Student: The target is a PEP-CTERM protein-sorting domain-containing protein from Alphaproteobacteria, with this sequence: MKKVLLASAGLLIATPASAATFVVDAFDNSVSGGTGLSTISLTAGQIFTVTSSTDDLWSAGALPRFSDADGLVADRFASAMDDSGQAVGTQIGRDFGNFNAFGLSAAFGSLVGNINGTYQVIGANFSGAAWDTGTLELFYWDSNQRDNFGEISFDVNAVPEPATWAFMILGFGAIGGAMRRHKAKVTNVTYA

The starting design is a 91-residue minibinder: SKEKLEKMLKDLKKEKQKVAEPFQNQIAILDVAAGGGGDDYKKDPKLKKVPKASGDEAKKIKAEADALLKVFRAVMAVFDAQLAKIRELLQ

Structure prediction before any mutation:
Amino acid sequence: MKKVLLASAGLLIATPASAATFVVDAFDNSVSGGTGLSTISLTAGQIFTVTSSTDDLWSAGALPRFSDADGLVADRFASAMDDSGQAVGTQIGRDFGNFNAFGLSAAFGSLVGNINGTYQVIGANFSGAAWDTGTLELFYWDSNQRDNFGEISFDVNAVPEPATWAFMILGFGAIGGAMRRHKAKVTNVTYA
Amino acid sequence: SKEKLEKMLKDLKKEKQKVAEPFQNQIAILDVAAGGGGDDYKKDPKLKKVPKASGDEAKKIKAEADALLKVFRAVMAVFDAQLAKIRELLQ
């Protein structure tokens, strides 16, 4: 199953740009037994965001191992708003500490990103600079996929680099036919 | 409408999670009994009390866990296909 559907067409027709929604599955995308979900390409230093609803839950196993993308970091009780399927007030999660792998210590059940072999915590609401150049792969952070359950939808966005926009503007202007000449204006930059 | 589809999505995820829970419970118990399981089982008092088998008995329990896992994944795949369709309509 994993060999065909995860790699198949639908989601991977993704437009190259901006706000895209990715569904990360606690079983299929577990760092322990699964595969990372490829999302967007980033350049080191590029600002990107990853956001999800904290009422959108996944699980590292039977109760009480439900969490949002921040992972199993505190007691959690079912609410009318979440998707745990449990009666309101039921304890559905608690602090399970960290799992250590691939040079990262992060909470069980958290969303983790990998770029070019380096893993870092993402969580439910991330904004920061890409720590390497490459495709951002998203993982469910746990030690064993077998009893994992659920999936969370993430919005992934990247801010285009100012230098890239400046090169596009300069390149477009220079294509006007005078490119071989020193007439190209190096000082004409568009700011992000 | 988008509001109706979003409600359908949330309701279907809740049902999927309710269906998953008994599988999650039994797989974890069998995996621990067979001498396996993840490091997180060490932090679950219920799983720490599960007696561990050895030898041929552990192999039989592991085979039971593997069979149950296949059923679990097949049932989850039915929900995942429906969820994927709803998410496609929301785009």
């Amino acid at each position: 199953m994993k060999k065909v559907l995860l790699a198949s067409a639908g989601l991977l027709i993704a437009t190259p740009a901006s706000a895209a929604t990715f569904v990360v599955d606690a079983f299929d995308n577990s760092v322990s037994g699964g595969t990372g979900l490829s999302t967007i390409s980033l350049t080191a230093g590029q600002i990107f965001t990853v956001t999800s609803s904290t009422d959108d839950l996944w699980s590292a196993g039977a109760l009480p191992r439900f969490s949002d993308a921040d992972g199993l970091v505190a007691d959690r009780f079912a609410s009318a708003m979440d998707d745990s399927g449990q009666a309101v007030g039921t304890q559905i999660g608690r602090d399970f500490g960290n799992f250590n792998a691939f040079g990262l210590s992060a909470a069980f059940g958290s969303l983790v990103g990998n770029i070019n072999g380096t893993y870092q915590v993402i969580g439910a609401n991330f904004s920061g600079a890409a720590w390497d150049t490459g495709t951002l792969e998203l993982f469910y952070w746990d030690s064993n996929q077998r009893d994992n359950f659920g999936e969370i939808s993430f919005d992934v966005n990247a801010v285009p680099e100012p230098a890239t926009w400046a090169f596009m503007i300069l390149g477009f202007g220079a294509i006007g036919g005078a490119m071989r000449r020193h007439k190209a204006k190096v000082t004409n930059v568009t700011y992000a | 409408s988008k509001e109706k589809l979003e409600k359908m999505l949330k309701d279907l995820k809740k049902e999927k999670q309710k269906v998953a829970e008994p599988f999650q419970n039994q797989i974890a118990i069998l995996d621990v009994a067979a001498g396996g399981g993840g490091d997180d089982y060490k932090k679950d008092p219920k799983l720490k009390k599960v007696p561990k088998a050895s030898g041929d008995e552990a192999k039989k329990i592991k085979a039971e866990a593997d069979a149950l896992l296949k059923v679990f994944r097949a049932v989850m795949a039915v929900f995942d296909a429906q969820l994927a369709k709803i998410r496609e309509l929301l785009q």

What does the site look like?

Tutor: It is mostly loops, with a few strand residues. The target offers acidic side chains such as Asp56, Asp83 and Glu151, basic Arg65 and Arg146, and the rings of Phe27, Phe66, Phe108 and Phe149. The binder meets them with residues from four helices. Every structure and outcome here is computed, not measured. Each mutant is built on and compared with the template, meaning the best design so far.

Student: What happens with Lys13→Arg in the binder's first helix?

Tutor: It is predicted to be tolerated, with no real gain, so the template keeps lysine. Lys13 forms salt bridges with target Asp56 and Asp83. Arginine pairs with target Asp56 and Glu151 while still resting against Asp83. Either long, positive side chain seems to suit this acidic patch.

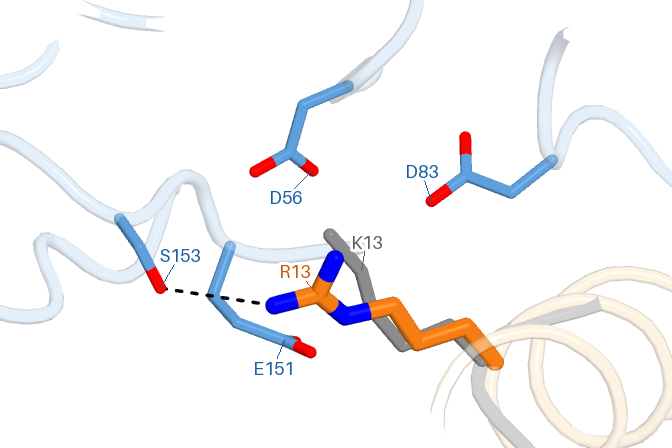
Lys13→Arg, with the old side chain gray, the new one orange, and target Asp56, Asp83, Glu151 and Ser153 blue. Here and below, any dashes link polar atoms that lie close in one sampled model; the text counts only contacts that most of the models share.

Student: And Asp66→Ser with Leu83→Tyr, both in helix 4?

Tutor: Predicted affinity decreases sharply, and the mutant cannot be placed reliably on the target. Asp66 has a salt bridge to target Arg146, which neutral serine cannot replace. Leu83 only grazes target Glu151, and tyrosine might crowd that spot. Either edit could be responsible, and neither is kept.

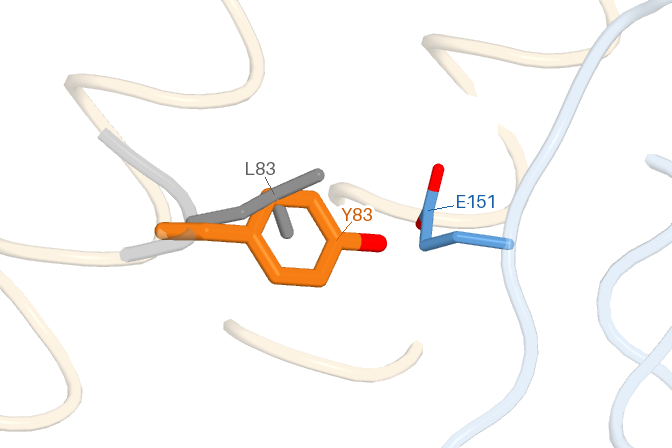
Leu83→Tyr near target Glu151, with the mutant laid onto the template's pose.

Student: What about Lys16→Glu in helix 1 with Asp40→Glu in helix 2?

Tutor: The pair is predicted to be advantageous, and this mutant becomes the template. Glu40 keeps the aspartate's salt bridge to target Arg65 and its contact with Phe108. It adds hydrogen bonds to target Ser143 and Asn144, plausibly through its longer reach, although it nears the target's acidic Asp142 and Asp147.

Position 16 still lies against target Phe149, but trades a salt bridge with Glu151 for a like-charge approach, which hardly explains a gain. Elsewhere, binder Glu21 picks up contacts with target Ala62 and Leu63, while binder Gln24 loses a hydrogen bond to target Gly61. Neither edit can be credited alone.

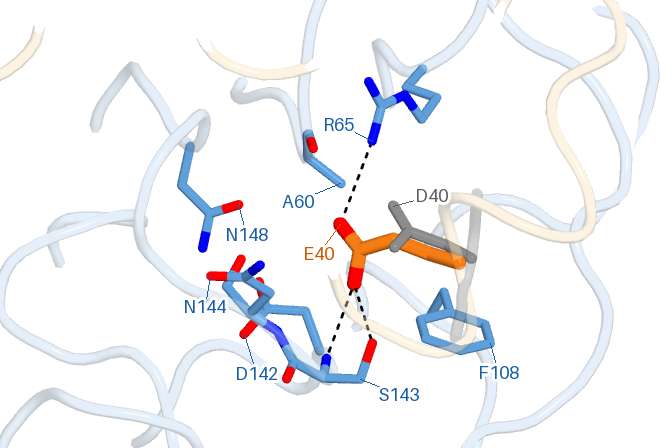
Asp40→Glu among target Arg65, Phe108, Asp142, Ser143 and Asn144.

Student: How does Lys14→Ile with Arg87→Trp fare?

Tutor: It is predicted to be severely damaging, with no dependable bound arrangement, so the template stands. Lys14, in helix 1, rests against target Asp83 and Gly85. Arg87, in helix 4, touches target Val23, pairs with Glu151 and hydrogen-bonds to Ser153. Both edits put hydrophobic groups where positive charges sit near target acids, which may explain the loss.

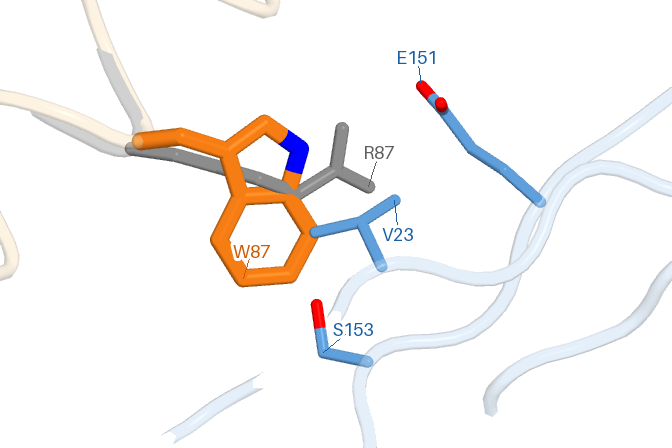
Arg87→Trp overlaid on the template's pose, beside target Val23, Glu151 and Ser153.

Student: Suppose the edits are Tyr41→Leu and Asp66→Glu.

Tutor: There is a large decrease in predicted affinity, and both are dropped. Tyr41, in helix 2, lies against target Arg65 and Asp147 and hydrogen-bonds to the latter, which leucine's side chain cannot do. Glu66 keeps its charge but might be too long to pair well with target Arg146. The mutant's placement is uncertain, so both explanations are guesses.

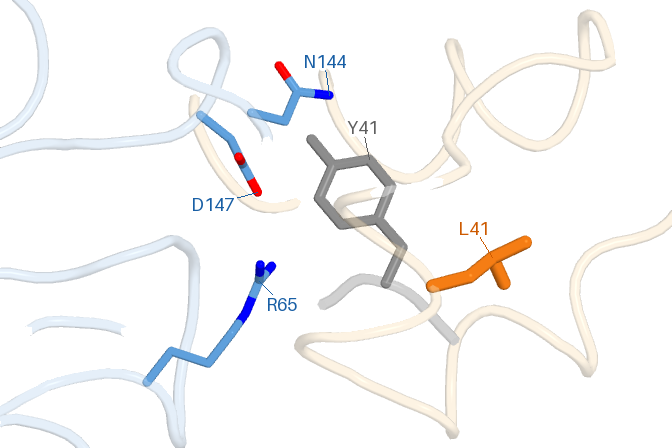
Tyr41→Leu superimposed on the template's pose, with target Arg65, Asn144 and Asp147.

Student: What does Lys46→Ile do in helix 3?

Tutor: Predicted affinity decreases, so lysine stays. Lys46 hydrogen-bonds to the backbone of target Leu63, whereas isoleucine has no side-chain donor and finds no lasting contact. Binder Glu21 also loses its hold on target Ala62 and Leu63, suggesting that the lysine helps seat this loop.

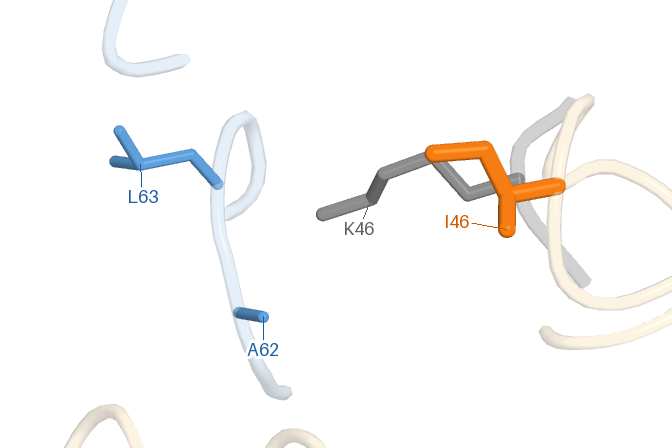
Lys46→Ile next to target Ala62 and Leu63.

Student: And Lys62→Met with Asp80→Lys in helix 4?

Tutor: They are predicted to be tolerated, leaving the template as it is. Lys62 sits near the like charge of target Arg146, which methionine only brushes. Asp80 sits near target Asp25 and Glu151, while Lys80 makes salt bridges with target Asp25 and Asp28. The charges look better matched, so the contacts do not explain the lack of gain.

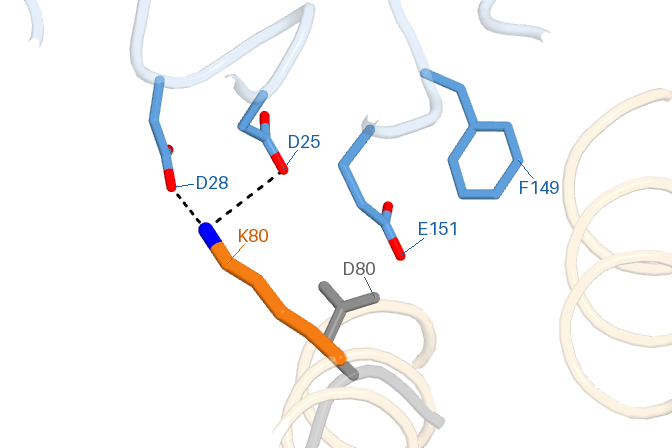
Asp80→Lys with target Asp25, Asp28, Phe149 and Glu151.

Student: What comes of Glu16→Asp together with Asp80→Glu?

Tutor: Predicted affinity decreases steeply, no trustworthy complex emerges, and the edits are discarded. In the template, Glu16 leans on target Phe149, and both binder acids lie near target Glu151. Shortening one might cost packing, and lengthening the other might increase repulsion. Preserving charge does not guarantee preserving fit.

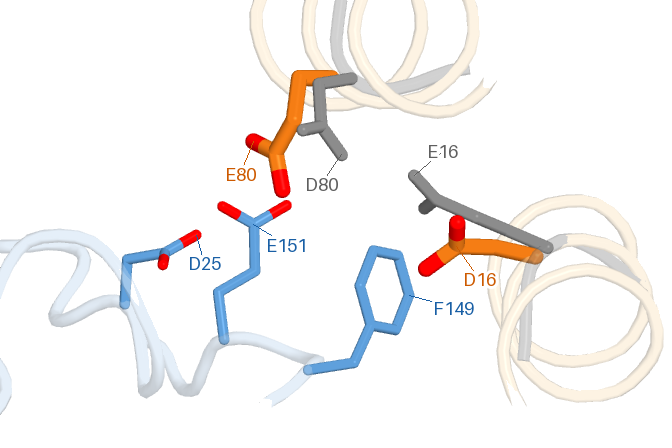
Asp80→Glu and Glu16→Asp laid onto the template's pose, near target Asp25, Phe149 and Glu151.

Student: How about Lys18→Thr with Glu40→Asn?

Tutor: This mutant is predicted to be damaging and is set aside. In helix 1, Lys18 touches target Gly85, and threonine hydrogen-bonds to that residue's backbone instead. Asn40 still meets target Phe108 but lacks the salt bridge to Arg65 and the hydrogen bonds to Ser143 and Asn144. Those losses are a plausible cause, though the threonine may contribute.

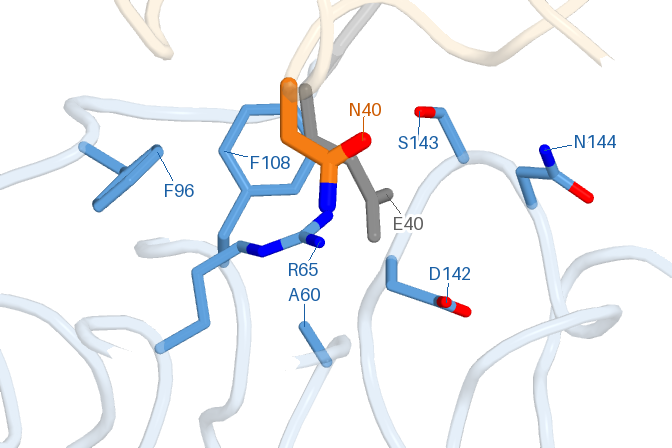
Glu40→Asn amid target Arg65, Phe108, Ser143 and Asn144.

Student: What is the effect of Arg87→His?

Tutor: Predicted affinity decreases greatly, leaving no reliable docking position, so arginine remains. Histidine is shorter and mostly neutral, and probably cannot reproduce the salt bridge to target Glu151 while reaching Val23 and Ser153. This single edit shows that position 87 matters in the predictions, which the paired tryptophan edit could only suggest.

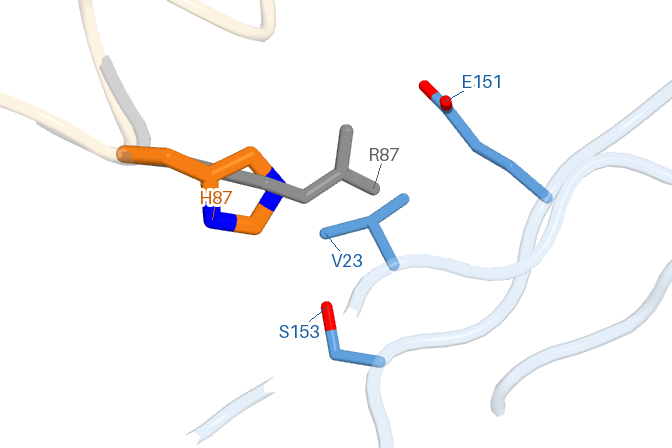
Arg87→His placed on the template's pose, with target Val23, Glu151 and Ser153.

Student: And Lys13→Gly with Asp31→Tyr, both in helix 1?

Tutor: The combination is predicted to be highly damaging and is not kept. Glycine removes the side chain that pairs with target Asp56 and Asp83, and may loosen the helix. Tyrosine removes the charge through which binder Asp31 pairs with target Arg146. The mutant has no credible bound structure, and the two effects cannot be separated.

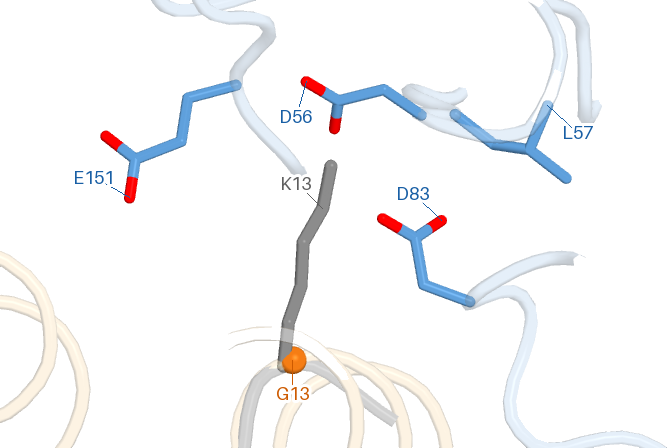
Lys13→Gly overlaid on the template's pose, by target Asp56, Leu57, Asp83 and Glu151.

Student: What if Lys13→Val comes with Gln17→Asn, a helical turn away?

Tutor: Predicted affinity decreases by a wide margin, and the template holds. Valine still touches target Asp83 but loses the lysine's salt bridges and its hydrogen bonds to the target backbone. Asn17 keeps the glutamine's packing against target Phe66, Ser84 and Phe149, while its hydrogen bond moves from the backbone of Leu57 to that of Asp83. Binder Glu21 and Asn25 also let go of target Ala62. A need for positive charge at position 13 fits the arginine, glycine and valine results, although the latter two come with other edits.

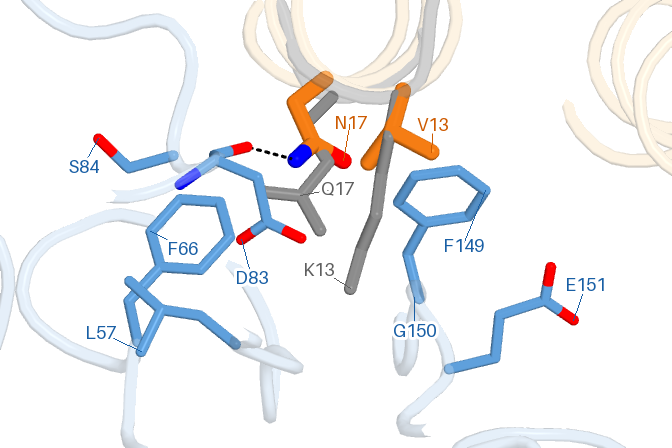
Gln17→Asn and Lys13→Val with target Leu57, Phe66, Asp83, Ser84 and Phe149.

Student: How does Glu21→Gln in helix 1 turn out?

Tutor: Predicted affinity increases, and the edit joins the template. Glu21 lies against target Ala62 and Leu63 and hydrogen-bonds to the Leu63 backbone. Gln21 bonds to the backbones of both target Gly61 and Leu63, and nestles against Ala62 and Phe66. An amide can donate as well as accept hydrogen bonds, which probably suits this exposed backbone. Nearby, binder Gln24 regains its bond to target Gly61 but loses contact with Ala62.

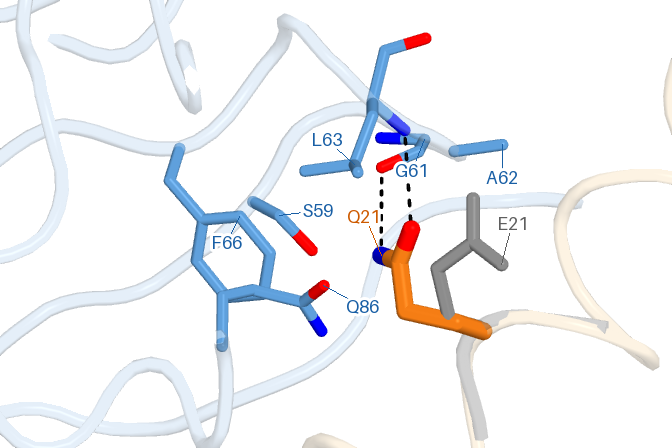
Glu21→Gln beside target Gly61, Ala62, Leu63 and Phe66.

Student: What about Tyr41→Gln?

Tutor: Predicted affinity is about unchanged, so tyrosine stays. In this template it rests on target Arg65 and Asp147 and hydrogen-bonds to Asn144 and Asp147. Glutamine retains the Asp147 bond, and binder Asp39 gains contact with target Phe108. The ring appears dispensable. Hydrogen bonding may matter more, which would fit the leucine mutant, although that also changes position 66.

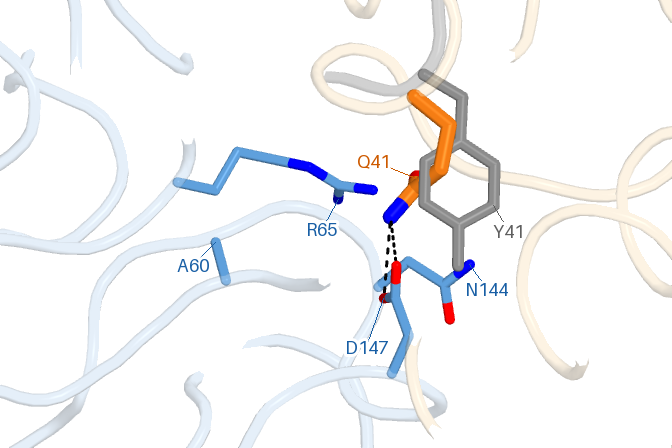
Tyr41→Gln near target Ala60, Arg65, Asn144 and Asp147.

Student: And Lys43→Asn in helix 2?

Tutor: That edit is predicted to be tolerated, but is not carried forward. Both residues lie against target Phe96, hydrogen-bond to its backbone, and use their own backbone to bond with target Arg94. None of this seems to require a positive charge.

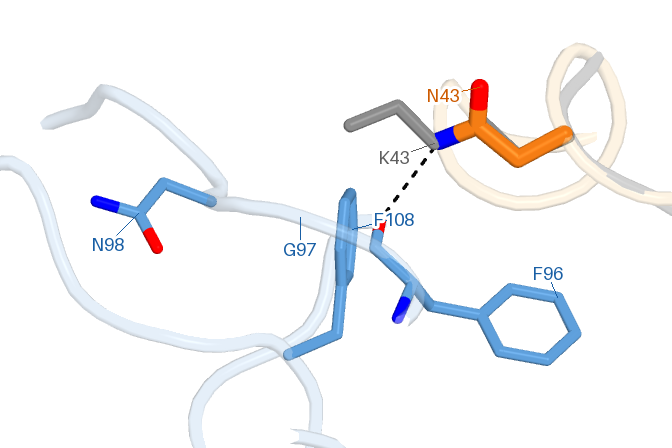
Lys43→Asn with target Phe96, Gly97, Asn98 and Phe108.

Student: What does Asp44→Leu do, in the loop after helix 2?

Tutor: It is predicted to be very damaging, and aspartate is retained. Asp44 forms a salt bridge with target Arg65, while leucine has no consistent partner. The binder shifts, and its Lys14, Gln17 and Gln21 lose contacts with target Gly85, Leu57 and Ala62, respectively. The salt bridge may therefore help orient the whole binder.

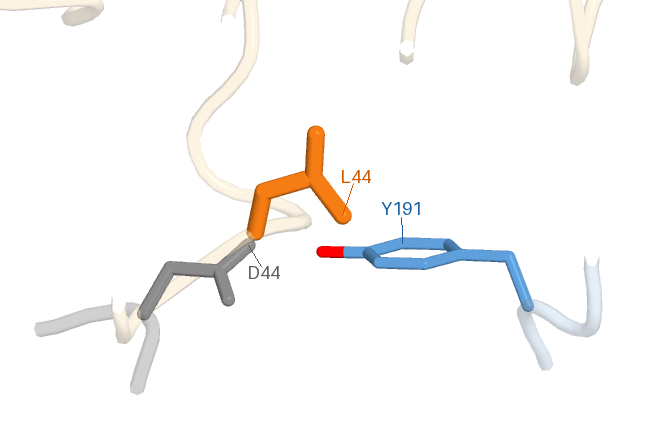
Asp44→Leu, with the template laid onto the mutant's pose and target Tyr191 drawn.

Student: How does Glu40→Asp compare?

Tutor: Predicted affinity holds roughly level, and the template keeps glutamate. Here Glu40 touches target Phe108 and hydrogen-bonds to Ser143, but no longer pairs with Arg65. Aspartate keeps the Phe108 contact and exchanges the Ser143 bonds for that salt bridge. Either acid seems adequate in this setting, which cautions against attributing the earlier paired gain to Glu40 alone.

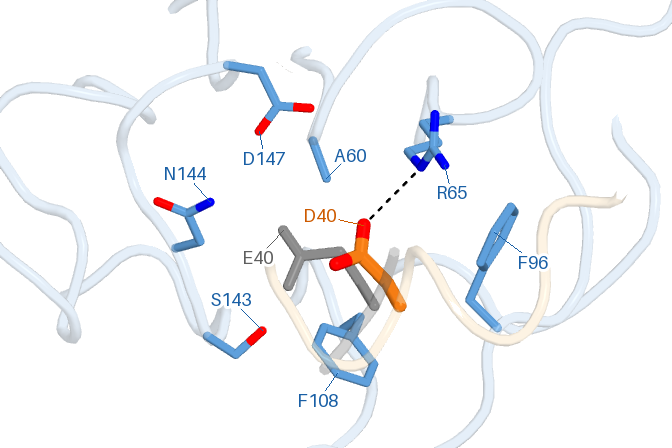
Glu40→Asp among target Arg65, Phe108, Ser143 and Asn144.

Student: Which design comes out best overall?

Tutor: The one carrying Lys16→Glu, Glu21→Gln and Asp40→Glu. Its modelled interface is confident, and its predicted binding is far better than the start's: SKEKLEKMLKDLKKEEQKVAQPFQNQIAILDVAAGGGGDEYKKDPKLKKVPKASGDEAKKIKAEADALLKVFRAVMAVFDAQLAKIRELLQ

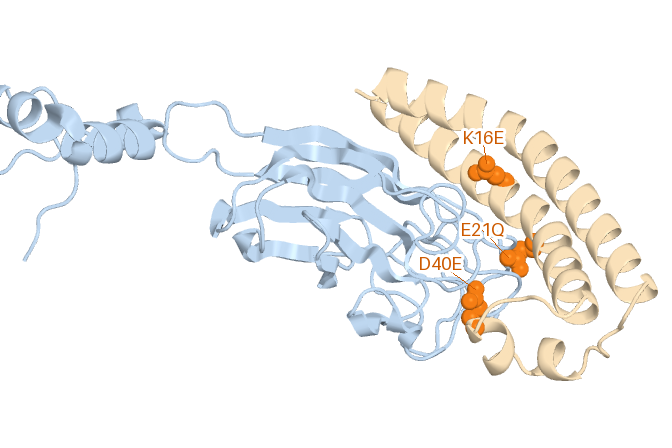
The whole final complex, with the target pale blue, the binder pale orange, and side chains that differ from the start as orange spheres.

Student: So what does this target want from a binder?

Tutor: The predictions favor long, positive side chains facing its acids: arginine at binder position 87 for target Glu151, and lysine or arginine at 13 near target Asp56 and Asp83. They favor acids near the target's arginines, most clearly binder Asp44 for target Arg65, with either acid at 40. Binder Asp31 and Asp66 pair with target Arg146, though the evidence for their importance comes only from double edits.

Along the target backbone from Gly61 to Leu63, the favored binder residues are hydrogen-bond donors, Gln21 and Lys46. Binder Glu16, against target Phe149, is favored as part of a pair. Positions 41 and 43 accept polar amides, and 62 and 80 can change together without an evident cost.

The predictions argue against replacing the charged anchors with hydrophobic or shorter neutral residues. They also warn against judging by charge alone, since new salt bridges can bring no predicted gain, and edits that conserve charge can bring a large predicted loss.